Interviewer: The target, a PABS domain-containing protein, has this sequence: MAQRKRGERRVETVASGVAELVGDPDRSSGWTLLLDGAPQSHVDLADPTYLEFEYIRRMAAAIDLTAPPGTPLRVLHLGGGALTLPRYVAATRPGSPQRVVEIDGPLVELVRKALPWDPKAKLRVRVGDAREAVTGMRDDGYDVVIVDVFAGSRTPAHLASVEFIREVARVLAPGGRLIANVADGPPLKYARSQVATIRAVLPEACLVADAAVLRGRRFGNLVVIAGRTPLPVTELSRRAAGDWFPGRVETDLDRFTSGQPAATDIDAVPSPAPPEGLFSSRPQT
The starting 65-residue minibinder is: SVEEAIERIAEYLLEEYGLEVAEARYWPYNYYWVAKFKTVDGRYVKVIFYLLGDDLEIIPVKINN

Here is the predicted structure of the unmutated complex.
Amino acid sequence: MAQRKRGERRVETVASGVAELVGDPDRSSGWTLLLDGAPQSHVDLADPTYLEFEYIRRMAAAIDLTAPPGTPLRVLHLGGGALTLPRYVAATRPGSPQRVVEIDGPLVELVRKALPWDPKAKLRVRVGDAREAVTGMRDDGYDVVIVDVFAGSRTPAHLASVEFIREVARVLAPGGRLIANVADGPPLKYARSQVATIRAVLPEACLVADAAVLRGRRFGNLVVIAGRTPLPVTELSRRAAGDWFPGRVETDLDRFTSGQPAATDIDAVPSPAPPEGLFSSRPQT
Amino acid sequence: SVEEAIERIAEYLLEEYGLEVAEARYWPYNYYWVAKFKTVDGRYVKVIFYLLGDDLEIIPVKINN
């Protein structure tokens, strides 16, 4: 039997495929963005601090622990989706200067029109390639860089190399943090390579994921947090464990990487696609 | 199918927690599904589950009133 959504749906073709905004059946101001039928992001327009997806809550916890509550942060978002984290930062840290780089211009226009955000927010959205954009940015420009980029279901190879991470590190302040969403499944070869790649440039690092994903039993998101200064791993662990969708922090990264070398522009690969069939009962044909 | 998974989860809720489901709503959630069950006595239970083919994995159950 088909599930009843809130009954409101908006469908447009964008550069990445077919974008669909579907009302959240449990939240009257909630929306899920789908690309080619796959959920990509969720926003609640009445409450930007409500974060539906578990890995977004883990990324938000990392942002929260970067500075005292309420302190404005300079945030660079590589990948935008429905702008879930930019709205979160604007709401929890007023005055934060934020830049989003999103390659899908039509998607940006759909989100701007259908999912308006606070016009007082210091949030600028730029259409472009994430690596090209970062290469043109100043040193020491950001306190946090969020990497959440997918071309379709996969992170592109040119965003998976030490050369790219060096550019991210260059634009980060000395105490700044990289927070990266890594999608992978058994046996975690891509995730192990990405941790090795990030650590080659930003030596303080940890992972947050649910236990099944971290142990290589299930495809999912692993959040990599990295920087040049010690990470708040005890508090990250408490917040992850306390979430309704529990996560675990992994700090033994020598064991996690299991000898995987860092990737370079020559040998980097795109992230793996999710298993086929995860969304076989989707309402759209 | 997701509908079959919902039935299996409803059976699980009855067997493990004594919760008799009256109705269910469900929707996609990242790489998972979310289901919100209403019990016959008016309580709500939110379940996240992973469904790949016939492989069903239930993530934590939360009971709300």
Where do they meet?

Designer: The binder's four strands and their loops face a target surface that includes Pro25, Asp26, Pro39, Phe53, Arg218, Trp244 and Phe245. Every structure and binding outcome here is computed, not measured.

Interviewer: With the start as our reference, does binding go down after I59D?

Designer: Yes, it is predicted to. The binder's Ile59, on strand 4, packs against target Phe245. Aspartate gives that up for a salt bridge to target Arg218, apparently a poor trade.

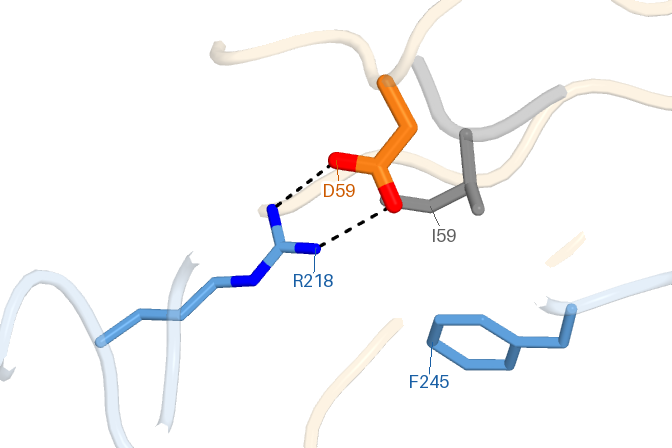
I59D beside target Arg218 and Phe245, with the old side chain gray, the new one orange and target residues blue. In every panel, a dashed line is a polar contact in that particular model; only those that persist from model to model count as bonds in the text.

Interviewer: Does Y31V+Y32F+E57I improve or worsen binding?

Designer: It worsens predicted binding greatly, leaving no reliable pose. In the reference, binder Tyr31 nestles among target Phe219, Pro274 and Leu278, Tyr32 hydrogen-bonds to target Asp210 and Arg218, and Glu57 pairs with that arginine. Bulk, a hydroxyl and a charge go together, so no single swap can be blamed.

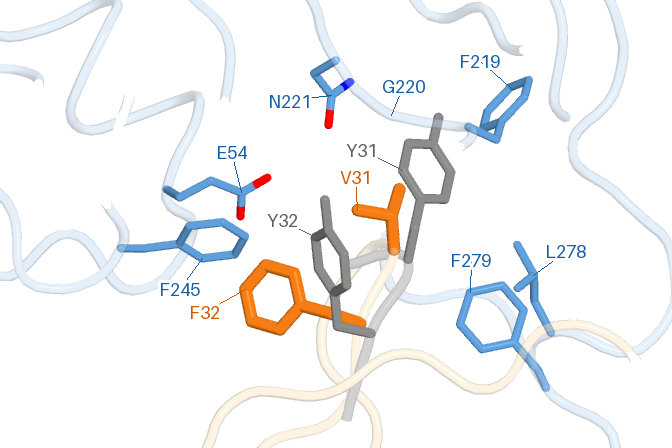
Y31V+Y32F laid onto the reference pose, near target Phe219, Asn221, Phe245 and Leu278.

Interviewer: What is the expected outcome of I48V?

Designer: Probably unchanged binding, so the reference stays. On binder strand 3, the smaller valine still reaches target Trp244 and Phe245, as isoleucine does.

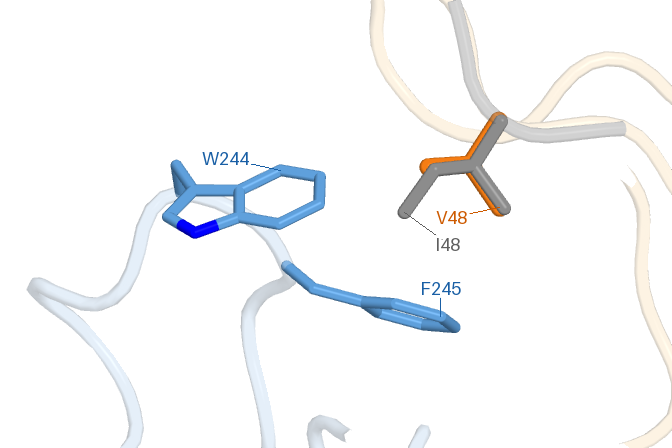
I48V beside target Trp244 and Phe245.

Interviewer: Does R25I undermine what the reference does well?

Designer: No, predicted binding improves, and this becomes the reference. Arg25, on binder strand 1, hydrogen-bonds to target Pro25's backbone and forms a salt bridge with Asp26. Isoleucine instead lies against target Lys5, while binder Ala24 gains backbone hydrogen bonding with target Gln3. Isoleucine favors strands, which may help this edge pair with the target's N-terminus.

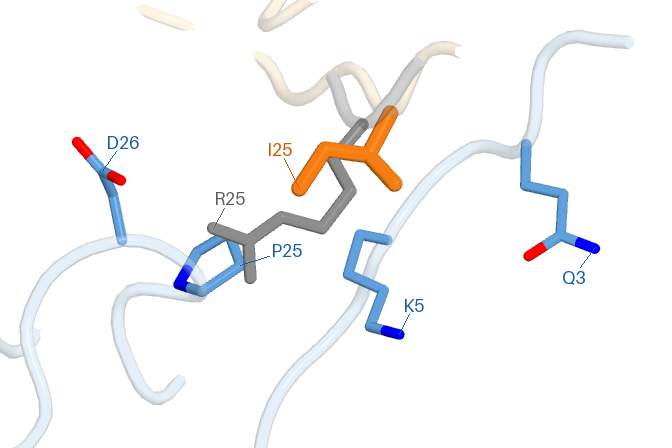
R25I with target Gln3, Lys5, Pro25 and Asp26.

Interviewer: Does A24V+N30S+L52V leave binding better or worse?

Designer: Worse, as modelled. Binder position 24 trades its backbone pairing with target Gln3 for contact with Met1. Serine at loop position 30 keeps the hydrogen bond to target Asn221 but loses Tyr55. Valine at 52 only grazes target Pro275 and Leu278, where leucine packs. Any of these losses could contribute.

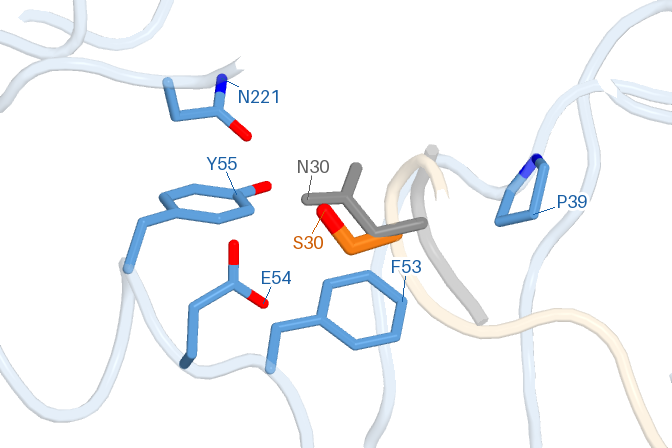
N30S among target Phe53, Glu54, Tyr55 and Asn221.

Interviewer: Would I regret ordering I59E?

Designer: Probably; predicted binding falls. Glutamate keeps contact with target Phe245 and forms a salt bridge with Arg218, but sits near the target's negative Asp210. Both acids lose to isoleucine, suggesting this spot prefers a nonpolar side chain despite the nearby arginine.

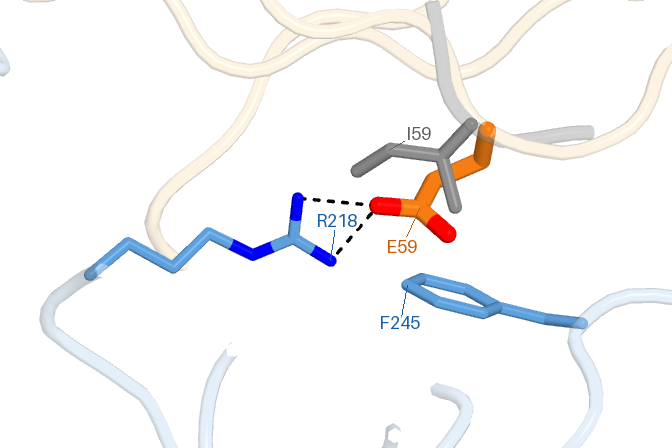
I59E beside target Arg218 and Phe245.

Interviewer: Does binding drop after P28A?

Designer: Yes, the predicted drop is large. The binder's Pro28 rests on target Pro39, which alanine scarcely reaches. The pose shifts, and binder Tyr26 loses its backbone pairing with target Gln3. Proline probably supplies both a snug fit and a rigid end to strand 1.

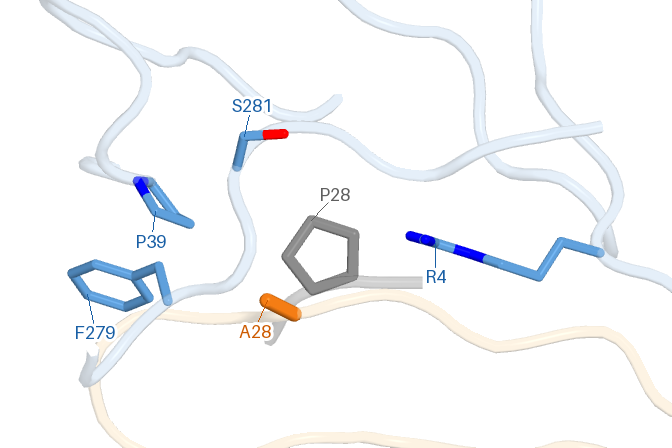
P28A with target Arg4, Pro39 and Phe279.

Interviewer: Does W27I help or hurt?

Designer: It hurts predicted binding. The binder's Trp27 covers target Pro25 and Asp26, whereas isoleucine touches only Pro25. Binder Ala24 and Tyr26 also lose their backbone bonds to target Gln3, so the cost may lie in a disturbed strand edge.

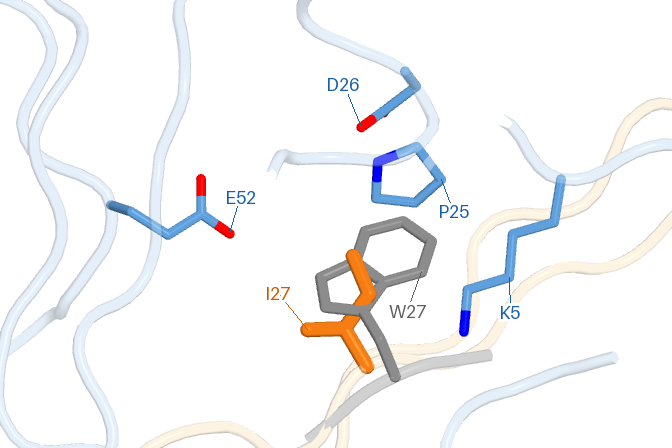
W27I near target Lys5, Pro25 and Asp26.

Interviewer: What should I expect from Y29F+N30G+K36R?

Designer: Probably diminished binding. Phenylalanine at binder position 29 still packs against target Glu52 and Phe53, but lacks tyrosine's hydrogen bonds to the backbone of Glu52 and Glu54. Glycine at 30 gives up packing on target Phe53 and Tyr55 and the bond to Asn221. Arginine at 36 preserves the salt bridge to target Asp26, so I suspect the first two swaps.

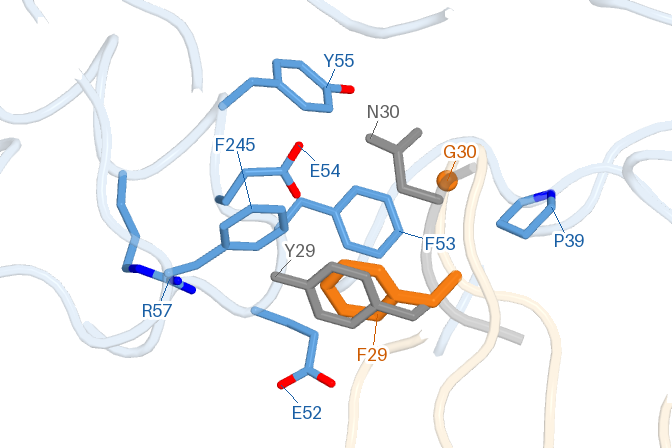
Y29F+N30G near target Glu52, Phe53, Glu54 and Tyr55.

Interviewer: Does E57M undercut the reference?

Designer: Yes, predicted binding is far worse, with no trustworthy pose. Methionine on binder strand 4 cannot replace glutamate's salt bridge to target Arg218. This lone swap suggests the pair is an anchor, and its loss might also explain the earlier design containing E57I.

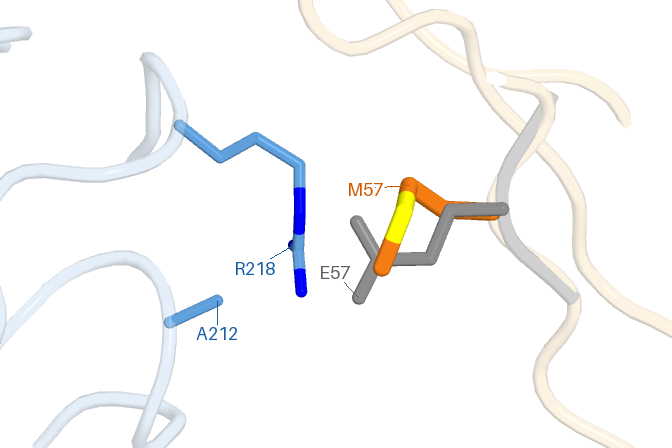
E57M laid onto the reference pose, beside target Ala212 and Arg218.

Interviewer: Is binding better or worse with Y31F+Y32F+Y50W?

Designer: Neither; predicted binding is about equal, and the reference stays. Binder Phe31 keeps most of tyrosine's contacts. Phe32 loses the hydrogen bond to target Arg218 but still packs against it and Phe245. Trp50 retains target Arg218 and Leu278 and adds Phe219. In this combination, the rings seem to matter more than the hydroxyls.

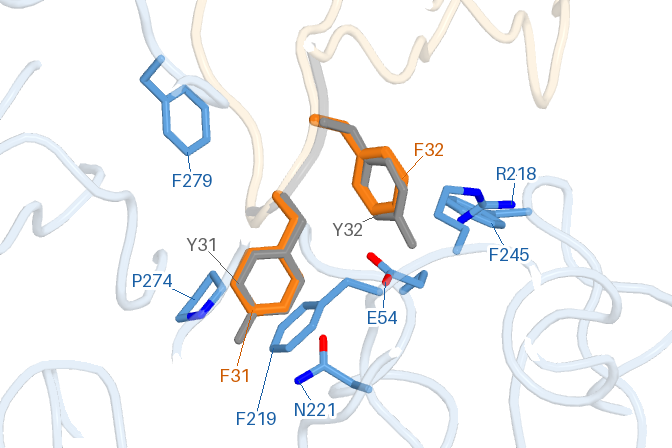
Y31F+Y32F among target Arg218, Phe219, Phe245 and Pro274.

Interviewer: Is P60A an order I'd regret?

Designer: No, predicted binding improves, making this the reference. The binder's Pro60 touches target Trp244 and Phe245, and alanine only Trp244, so contacts don't explain the gain. Removing proline may let strand 4 adopt a more regular shape.

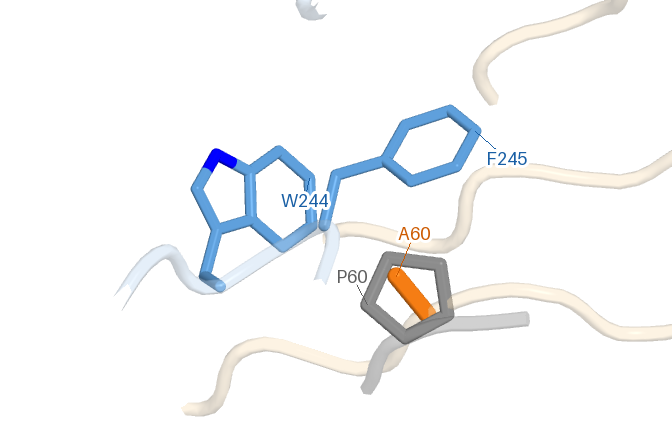
P60A beside target Trp244 and Phe245.

Interviewer: Does N30T+V34M+K36R bring binding down?

Designer: No, it is predicted to rise, and all three swaps enter the reference. Binder Thr30 keeps packing on target Phe53 and Tyr55, though asparagine's hydrogen bonds to Glu54 and Asn221 go. On strand 2, Met34 reaches target Trp244, where valine has no steady contact. Arg36 maintains the salt bridge to target Asp26. Methionine's added packing is a plausible cause, but no design isolates it.

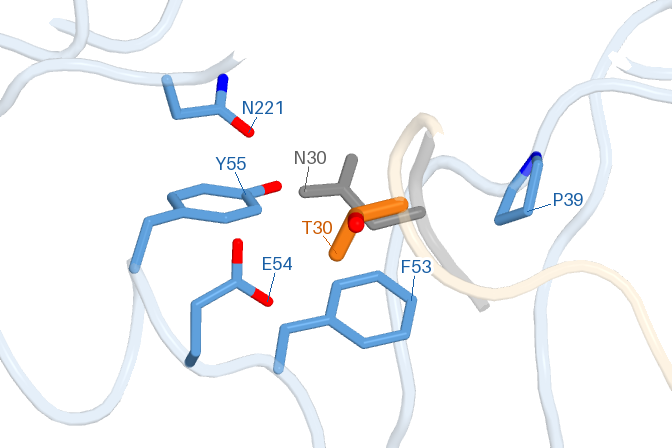
N30T among target Phe53, Glu54, Tyr55 and Asn221.

Interviewer: Does Y26F+I48L+L52F improve binding or worsen it?

Designer: It worsens it, by prediction. The binder's ring at 26 moves from target Arg4 and Lys5 to Ala2 and Gln3. Leu48 keeps target Trp244 and Phe245, and Phe52 adds Leu278 to its Pro275 contact. Binder Tyr29 also loses a hydrogen bond to target Glu54. The contacts point to no clear culprit.

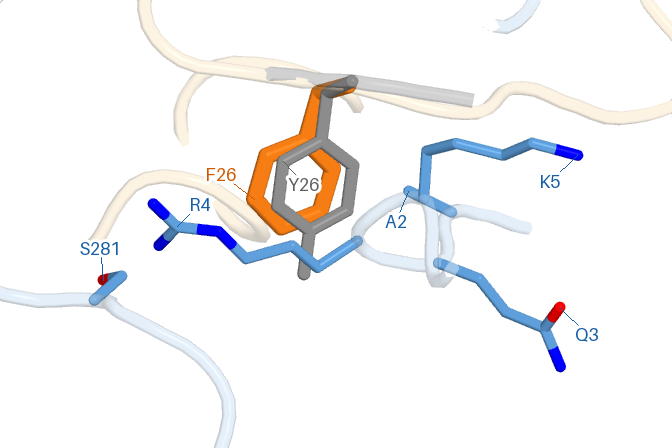
Y26F near target Ala2, Gln3, Arg4 and Lys5.

Interviewer: What is the likely result of W27Q?

Designer: Probably unchanged binding, so the reference stays. Glutamine only brushes target Pro25, where tryptophan packs, while binder Arg36 gains a salt bridge to target Asp24. The large ring seems dispensable here. Why isoleucine fares worse is unclear, though it is compared with an earlier reference.

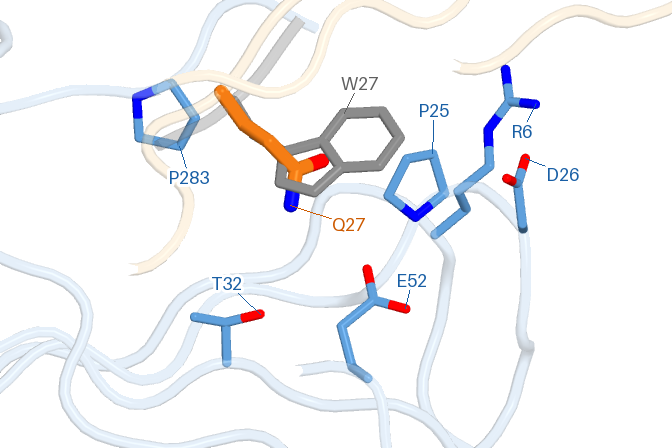
W27Q near target Pro25, Asp26, Thr32 and Glu52.

Interviewer: Which design is best overall?

Designer: The one carrying R25I+N30T+V34M+K36R+P60A, predicted to bind far better than the start: SVEEAIERIAEYLLEEYGLEVAEAIYWPYTYYWMARFKTVDGRYVKVIFYLLGDDLEIIAVKINN

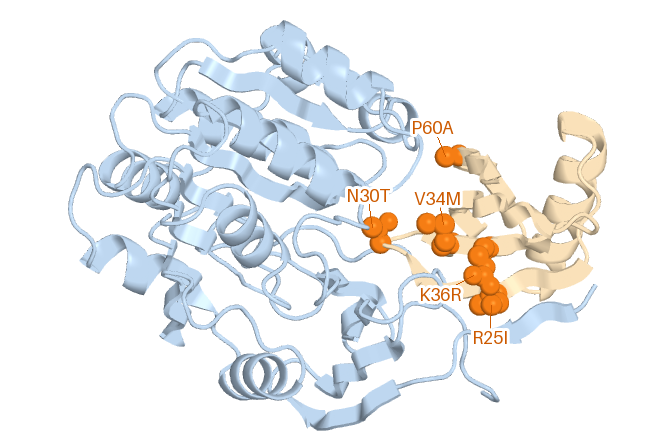
The final complex, target pale blue and binder pale orange, with side chains that differ from the start as orange spheres.

Interviewer: So what does this target want from a binder?

Designer: The predictions favor glutamate at binder position 57 against target Arg218, and proline at 28 against target Pro39. They favor isoleucine at 25, with strand 1 paired to the target's N-terminus, and alanine over proline at 60. Target Trp244 and Phe245 suit nonpolar side chains at 48, 59 and possibly 34.

Less certainly, since the evidence comes from combined swaps, they favor aromatic rings at 31, 32 and 50, tyrosine at 29 for bonding to the target's backbone, a residue at 30 that reaches target Phe53 and Tyr55, and a positive charge at 36 facing target Asp26. They argue against acids at 59, isoleucine at 27 and, above all, losing the charge at 57 or the proline at 28.